The target is a DinB family protein from Verrucomicrobiota.

Target sequence: MNLLRANCELLRQGIQLLSRHDQRTFTASDPASYGSGIGAHLRHVLDHYRSFLDGMEKGMIDYDDRDRDTAEEKDRDVALASLSEIAGRLESTELDVGASVRVKVCASTVGEDLKSISSFGRELQFLVSHTVHHYALIAIASRMQGIHPDESFGVAPSTLKYLNTVRG

Starting nanobody, numbered sequentially along the chain: EVQLVESGGGLVQPGGSLRLSCAASGFTLSEYYNSWVRQAPGKGLEWIGRINQLSVKTYNPSLKSLVTISRDNSKNTLYLQMNSLRAEDTATYYCATSDEAAEIGELEYWGQGTTVTVSS

This is the structural model for those sequences.
Amino acid sequence: MNLLRANCELLRQGIQLLSRHDQRTFTASDPASYGSGIGAHLRHVLDHYRSFLDGMEKGMIDYDDRDRDTAEEKDRDVALASLSEIAGRLESTELDVGASVRVKVCASTVGEDLKSISSFGRELQFLVSHTVHHYALIAIASRMQGIHPDESFGVAPSTLKYLNTVRG
Amino acid sequence: EVQLVESGGGLVQPGGSLRLSCAASGFTLSEYYNSWVRQAPGKGLEWIGRINQLSVKTYNPSLKSLVTISRDNSKNTLYLQMNSLRAEDTATYYCATSDEAAEIGELEYWGQGTTVTVSS
């Protein structure tokens, strides 16, 4: 089950990155340069994984259904615990990546949300891409504060090979 | 009438394998969450894992390498495959169902249990 493993590996990279930060560098932001802080980017990543995990239990994934209580964004140790907890939930999961799942899309405007059909494999690939995007921004924010992430950060070794083997 | 009936328990040697069955009647298993739980002699209940309506399986991390949950919807039967059994796996094994992802205290329907003894 390589898709679940790839996502677990990315979450572990987040844990390793946070070990290089303290509470101040975790919450720091700079609108004039790198924008949002590391905590804000990680909360967004964690919210998406929670939406996936809850949605696989309910049969519908809603990435816009978010918990507004976000200690993870403001407290480095809470974020570490959440990364570990979510990685553990993914490691405990077995699913068929080809199986269908519904995804709810907020249509932005007036009217009802749209629901689309996807697969667990597609959603796990989306989570990889979404996480890598935020990790690139986290890496920039880290470097601007003098903290240099490992070269593997945001690049799961299996992710490059995995994307080629899944054939999109 | 709604029933869950476990079977397949018995005596097995250490290192052996065993498949437990849980046959449901009076309702459709695949419309609910289906769980396996065990209780070793003198111990509390220990959750093993579950399978949901989408056939997504979630396992207790400490047991994941030893067990596999499956469901045959055509037979309305839940299975627990156990491998490399050890003495500490001696327990009564229960299947249970619920409307939602539930912790042990929220499981609604339980079978009577089937006893597995792992002994030389």
């Amino acid at each position: 089950m390589n898709l679940l493993r790839a996502n677990c590996e990315l979450l572990r990279q987040g844990i390793q990155l946070l070990s290089r930060h303290d509470q101040r560098t975790f919450t720091a932001s700079d609108p004039a340069s790198y924008g949002s802080g590391i905590g804000a980017h990680l909360r967004h990543v964690l919210d998406h994984y929670r939406s996936f995990l809850d949605g696989m239990e309910k049969g519908m994934i809603d990435y816009d259904d978010r918990d507004r209580d976000t200690a993870e964004e403001k407290d480095r140790d809470v974020a570490l615990a959440s990364l570990s907890e979510i990685a553990g939930r993914l490691e405990s999961t077995e699913l068929d990546v080809g199986a269908s799942v519904r995804v709810k899309v907020c249509a932005s405007t007036v009217g009802e949300d749209l629901k689309s059909i996807s697969s667990f494999g597609r959603e796990l690939q989306f989570l990889v891409s979404h996480t890598v995007h935020h990790y690139a921004l986290i890496a920039i924010a880290s470097r601007m504060q003098g903290i240099h992430p490992d070269e593997s950060f945001g690049v799961a070794p299996s992710t490059l090979k995995y994307l080629n083997t899944v054939r999109g | 009438e709604v029933q869950l009936v476990e079977s397949g328990g018995g005596l097995v040697q250490p290192g052996g394998s065993l498949r437990l069955s849980c046959a449901a009647s009076g309702f459709t298993l695949s419309e609910y969450y289906n769980s396996w739980v065990r209780q070793a002699p003198g111990k509390g209940l220990e959750w093993i894992g579950r399978i949901n309506q989408l056939s997504v399986k979630t396992y207790n991390p400490s047991l994941k390498s030893l067990v596999t949950i499956s469901r045959d919807n055509s037979k309305n039967t839940l299975y627990l495959q156990m491998n490399s059994l050890r003495a500490e796996d001696t327990a009564t094994y229960y299947c249970a169902t619920s409307d939602e992802a539930a912790e042990i205290g929220e499981l609604e329907y339980w079978g009577q249990g089937t006893t597995v003894t792992v002994s030389s």

All structures and binding effects described here are computed predictions, and none has been measured.

## Variant 1: L54N and S55N

With L54N and S55N together in the binder's CDR2, predicted binding is much weaker. L54 originally rests against target G59, while S55 only grazes target E94. The variant has no reliable bound pose. Losing the leucine's nonpolar surface may contribute, but the two changes cannot be separated here.

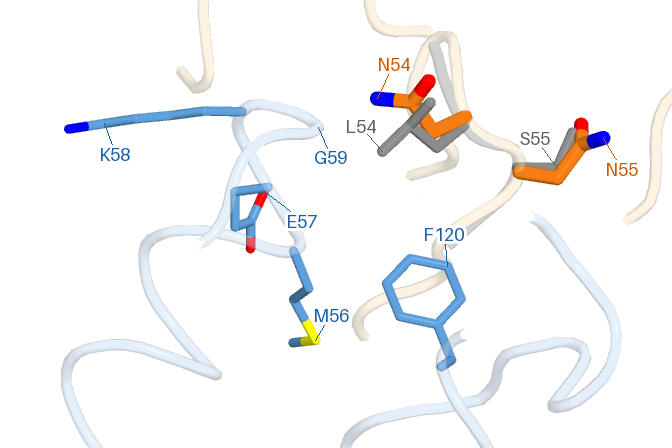
L54N and S55N near target M56, E57, K58, G59 and F120, with old side chains gray, new ones orange and target residues blue. These views use one predicted model apiece and draw its polar contacts as dashes; some don't hold up in repeat predictions, and the text doesn't count them.

## Variant 2: Y32R

Y32R, in CDR1, is predicted to be beneficial, and this variant becomes the incumbent, the design on which further changes are made. Neither tyrosine nor arginine touches the target consistently, so the contacts do not explain the gain.

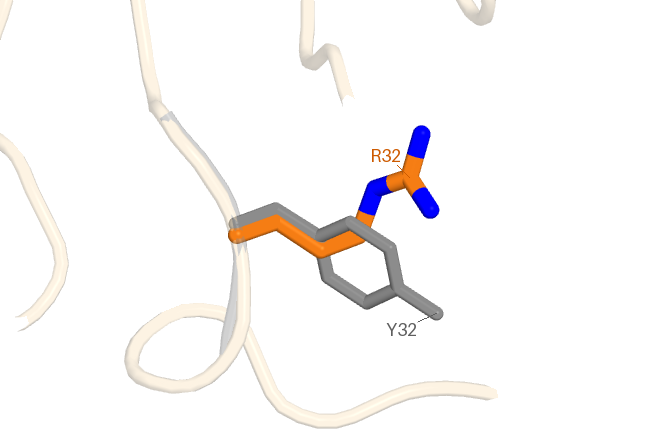
Y32R, with no target residue close enough to draw.

## Variant 3: Y59F

The CDR2 change Y59F is predicted to be neutral and is not kept. Removing the hydroxyl costs a hydrogen bond to target E94, but the phenyl ring lies against that glutamate, and the backbone hydrogen bond with target S92 survives. The hydroxyl appears dispensable.

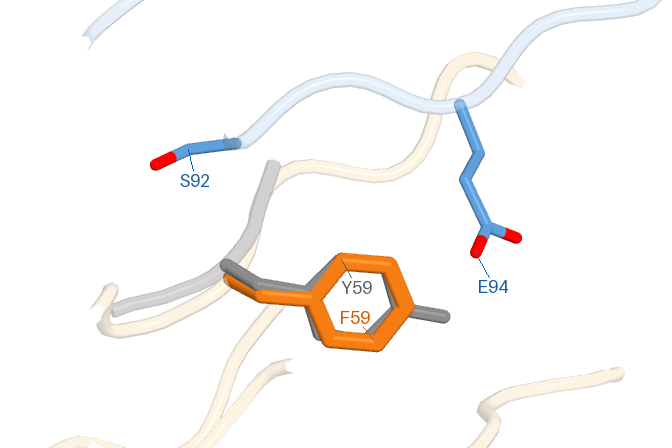
Y59F beside target S92 and E94.

## Variant 4: Y33W and V56Q

Pairing Y33W with V56Q makes predicted binding far weaker. In the incumbent, Y33 of CDR1 leans on target E57 and hydrogen-bonds to its backbone, while V56 of CDR2 nestles against target M56, L95 and F120. The variant cannot be placed with confidence. Either a bulkier ring or a polar amide on that hydrophobic patch could be responsible.

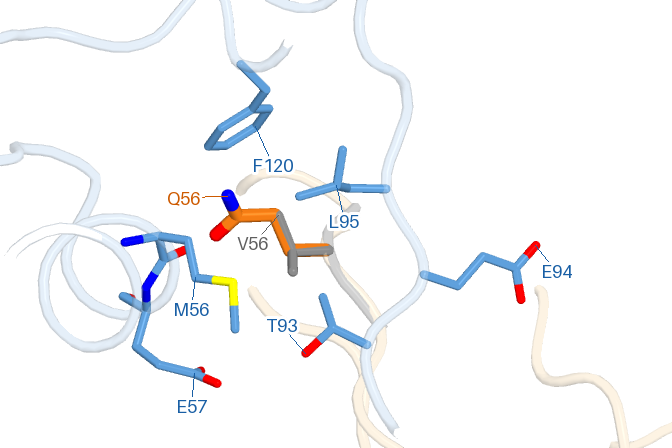
V56Q, overlaid on the incumbent's pose, among target M56, E57, L95 and F120.

## Variant 5: N52H and T58A

N52H with T58A, both in CDR2, is predicted to be strongly deleterious. Binder N52 hydrogen-bonds to the backbone of target M56, whereas T58 makes only glancing contacts. No dependable pose emerges. Histidine may be unable to reproduce the amide's bonding geometry, though the alanine could also contribute.

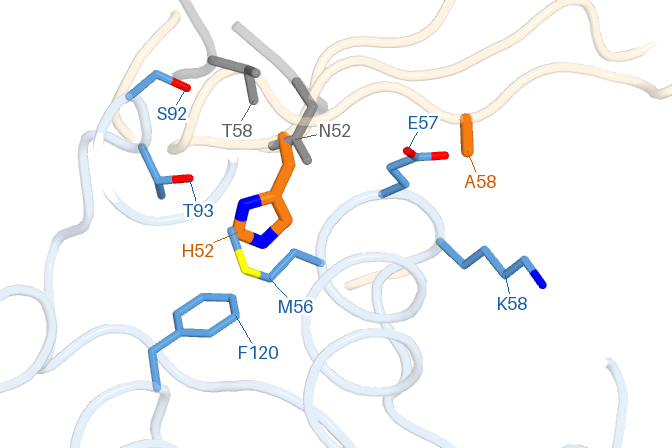
N52H and T58A near target M56, E57, S92 and T93.

## Variant 6: N52L and K57H

Predicted binding is much weaker with N52L and K57H, and the pose is uncertain. A leucine side chain cannot make N52's hydrogen bond. Binder K57 pairs backbone to backbone with target E94 and also forms a salt bridge with it, which a shorter, mostly uncharged histidine is unlikely to match. Either loss could matter.

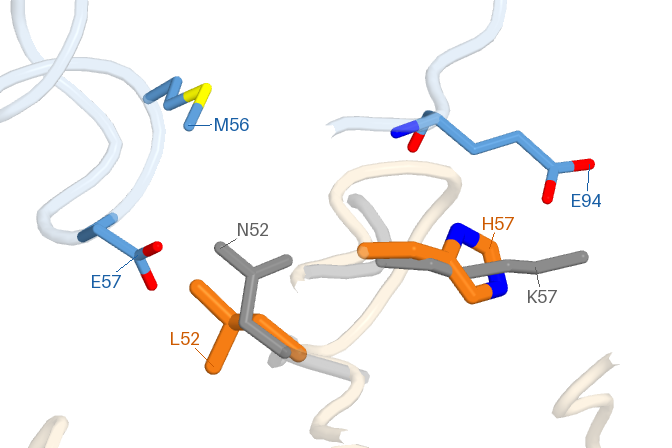
N52L and K57H, overlaid on the incumbent's pose, with target M56, E57 and E94.

## Variant 7: S55N and K57Y

The combination of S55N and K57Y is predicted to be deleterious. Binder Y57 retains the backbone bond and packing with target E94, but the salt bridge disappears, as does binder Y59's hydrogen bond to the same glutamate. N55 stays peripheral. Leaving the carboxylate without these polar partners is a plausible cause, although neither change is isolated.

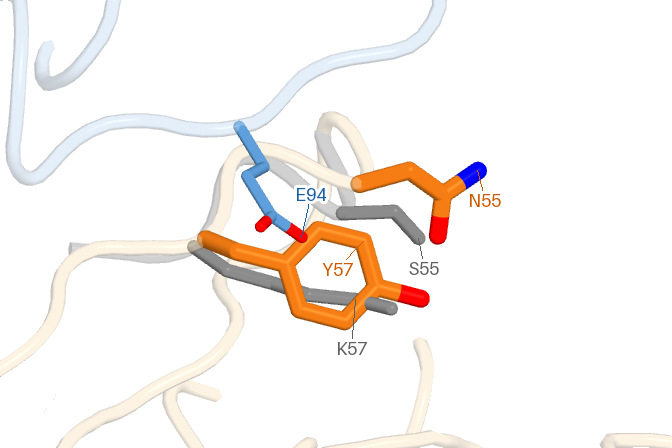
S55N and K57Y beside target E94.

## Variant 8: S55T and V56A

S55T plus V56A gives far weaker predicted binding and no trustworthy pose. Binder S55 hardly meets the target, while V56 covers its hydrophobic patch. Alanine lacks valine's two branching methyl groups and may leave that patch underfilled, but an effect of the threonine cannot be excluded.

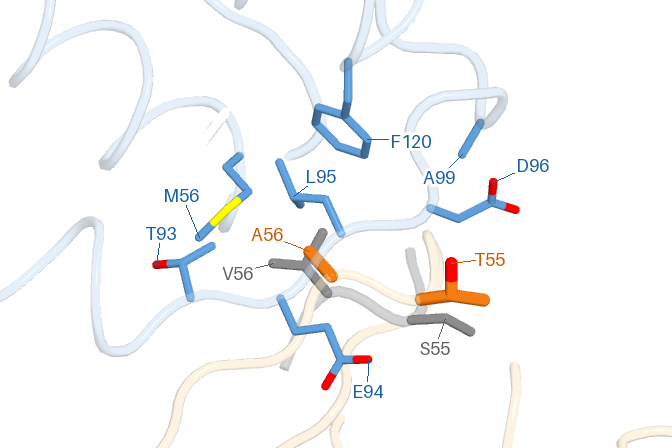
S55T and V56A near target M56, E94, L95 and F120.

## Variant 9: Y59N

Y59N is predicted to be strongly deleterious. The incumbent's tyrosine bonds to target S92 through its backbone and to target E94 through its side chain, but the variant finds no convincing pose. Since phenylalanine is tolerated, the important loss is probably the aromatic ring.

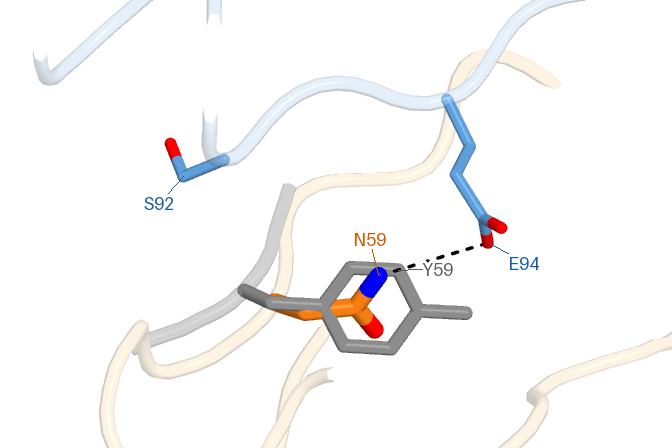
Y59N beside target S92 and E94.

## Variant 10: Y59T

With Y59T, predicted binding is again much weaker, and the complex is not reliably modelled. Threonine has a hydroxyl, but on a short, branched side chain. It presumably offers neither tyrosine's reach toward target E94 nor a flat face for that residue to rest on.

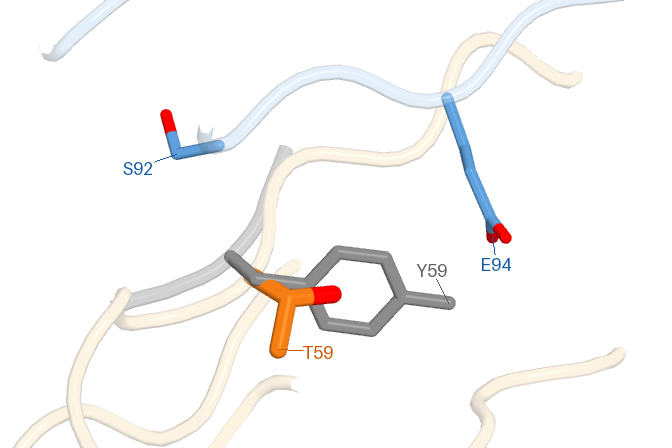
Y59T beside target S92 and E94.

## Variant 11: T58I

T58I makes predicted binding stronger and joins Y32R in the incumbent. Threonine only brushes the target, whereas isoleucine packs against target E57 and T93, suggesting that the larger nonpolar side chain fills spare room. Even polar residues offer carbon atoms for such packing.

Neighboring contacts shift too. Binder N52 moves its hydrogen bond from the backbone of target M56 to that of target E57, which binder V56 now also touches. Binder Y33 loses its bond to that backbone, and binder L54 its packing on target G59.

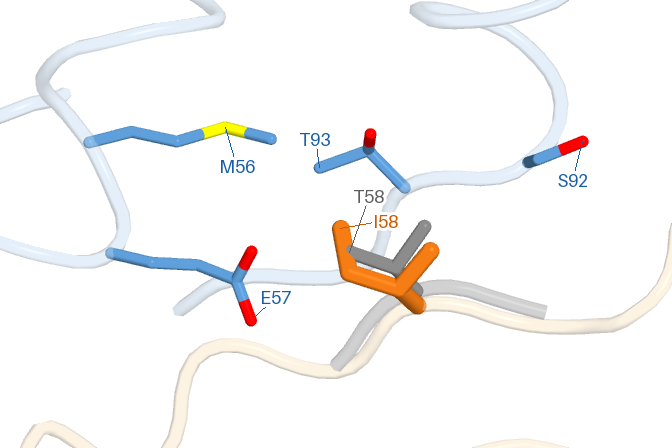
T58I among target M56, E57, S92 and T93.

## Variant 12: V56Y

V56Y is predicted to be highly deleterious. The incumbent's valine fits against target M56, E57 and F120, and with tyrosine no confident placement remains. The ring is probably too large for this space.

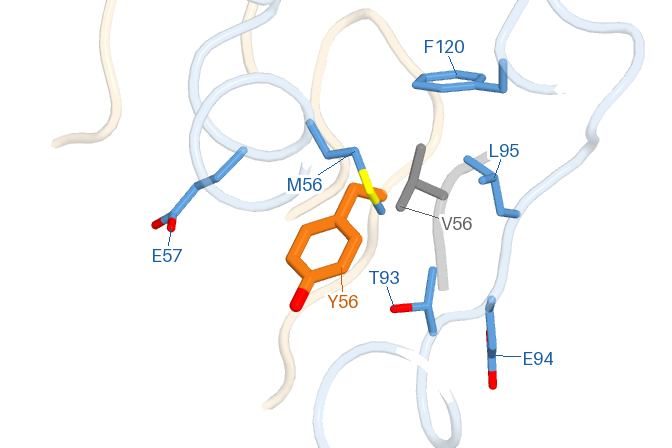
V56Y among target M56, E57, L95 and F120.

## Variant 13: V56N

Predicted binding is far weaker with V56N. The asparagine touches target M56 and L95 and hydrogen-bonds to the M56 backbone, while binder N52 gains bonds to target M56 and E57. However, binder I58 loses its packing against target E57 and T93. The added hydrogen bonds apparently cannot repay the lost packing and the cost of stripping water from an amide.

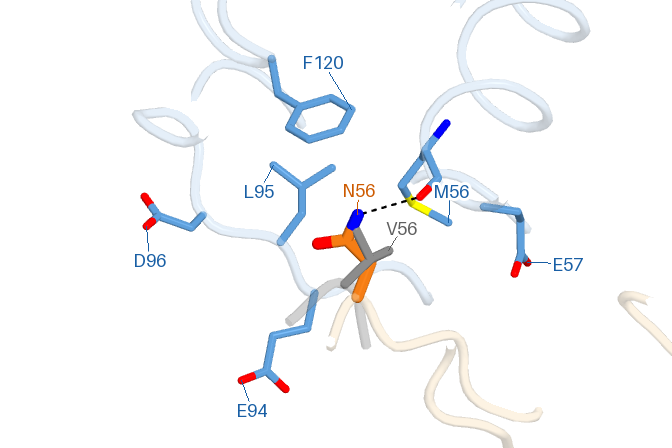
V56N among target M56, E57, L95 and F120.

## Variant 14: V56S

V56S also leaves predicted binding much weaker, without a well-defined pose. Serine is smaller and more polar than valine, so it likely covers target M56 and F120 poorly. Together, the changes at this position point to a need for both nonpolar character and a close fit.

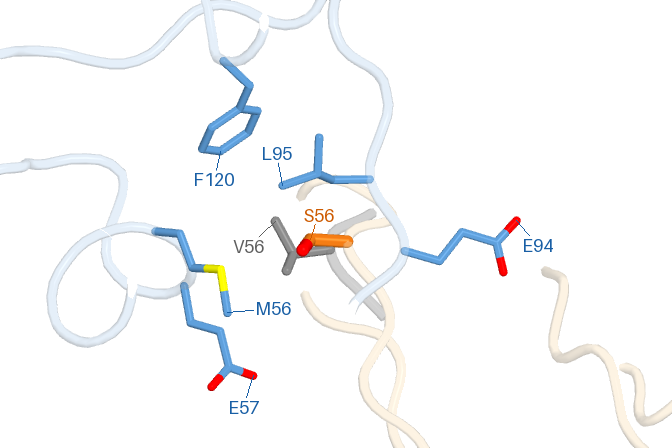
V56S, overlaid on the incumbent's pose, among target M56, E57, L95 and F120.

## Variant 15: S55N and Y59F

Together, S55N and Y59F are predicted to be beneficial, and both enter the incumbent. N55, like the serine, only skims target E94 and L95. F59 keeps the backbone bond with target S92 and trades a hydrogen bond to target E94 for packing against it. That glutamate's salt bridge passes from binder K57 to the framework's K64, which also packs against it.

This rearrangement may underlie the gain. Y59F alone is predicted to be neutral in an earlier background, however, and neither change can take sole credit.

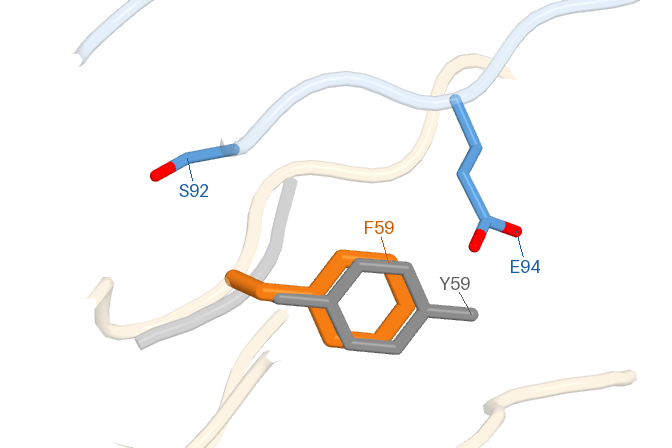
Y59F beside target S92 and E94.

## Variant 16: Y33E

Y33E makes predicted binding weaker. A ring resting on target E57 gives way to a carboxylate close to that glutamate, and the like charges presumably repel. Binder V56 also loses its contact with target E57, and binder N52's hydrogen bond returns to the backbone of target M56. New packing between binder K64 and target E91 does not appear to compensate.

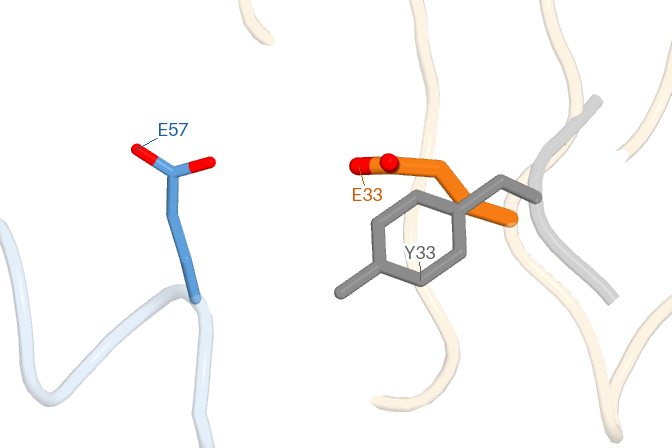
Y33E beside target E57.

## Variant 17: L54V

L54V is predicted to be strongly deleterious. Leucine lightly touches target residues M56 through G59, and valine just as lightly touches target M56, E57 and F120, so the contacts do not account for so large an effect. Branching nearer the backbone might disturb the shape of CDR2.

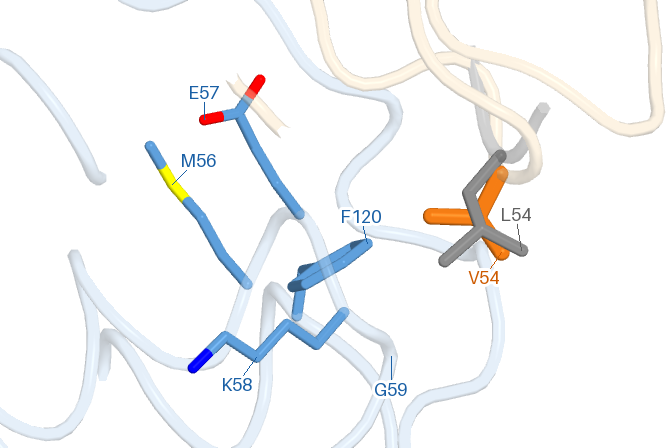
L54V near target M56, E57, K58, G59 and F120.

## Variant 18: L54E and K57L

With L54E and K57L, predicted binding is far weaker and no reliable pose remains. The first change puts an acid near target E57, and the second removes a positive charge from beside target E94. Both plausibly suit this acidic surface poorly, though their shares are unknown.

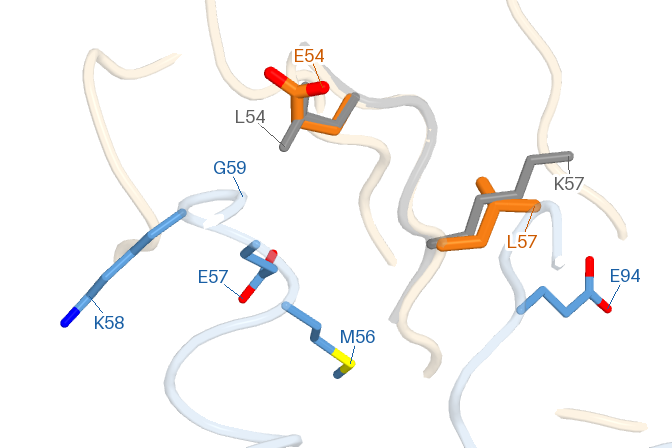
L54E and K57L, overlaid on the incumbent's pose, near target M56, E57, K58, G59 and E94.

## The final design

The best design is variant 15, carrying Y32R, S55N, T58I and Y59F. Its predicted binding is much stronger than that of the starting nanobody, and its interface is modelled with moderate confidence.

Final sequence: EVQLVESGGGLVQPGGSLRLSCAASGFTLSERYNSWVRQAPGKGLEWIGRINQLNVKIFNPSLKSLVTISRDNSKNTLYLQMNSLRAEDTATYYCATSDEAAEIGELEYWGQGTTVTVSS

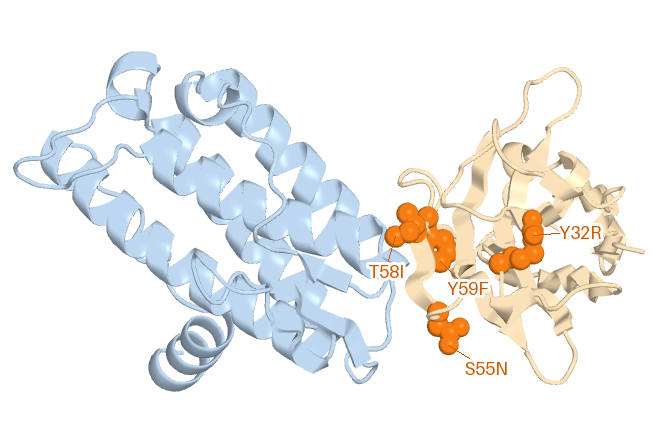
The final complex, with the target pale blue, the binder pale orange and side chains that differ from the start as orange spheres.

## What the target wants

The predictions favor an interface carried mainly by CDR2, with closely fitted nonpolar side chains: valine at binder position 56 against target M56 and F120, isoleucine at 58 against target E57 and T93, and an aromatic ring at 59 against target E94. Backbone hydrogen bonds tie binder positions 57 and 59 to target E94 and S92.

Around this core, they favor complementary partners for the two glutamates. Target E57 takes a salt bridge from binder R50, packing from Y33 and a hydrogen bond to its backbone from N52, while target E94 contacts binder lysines K57 and K64. Arginine at binder position 32 and leucine at 54 are also preferred, for reasons the contacts leave open.

The changes to avoid in the binder are polar or oversized residues at 56, small polar residues at 59, an acid at 33 and valine at 54. Replacing N52 or K57 also looks unfavorable, though that evidence comes only from paired changes.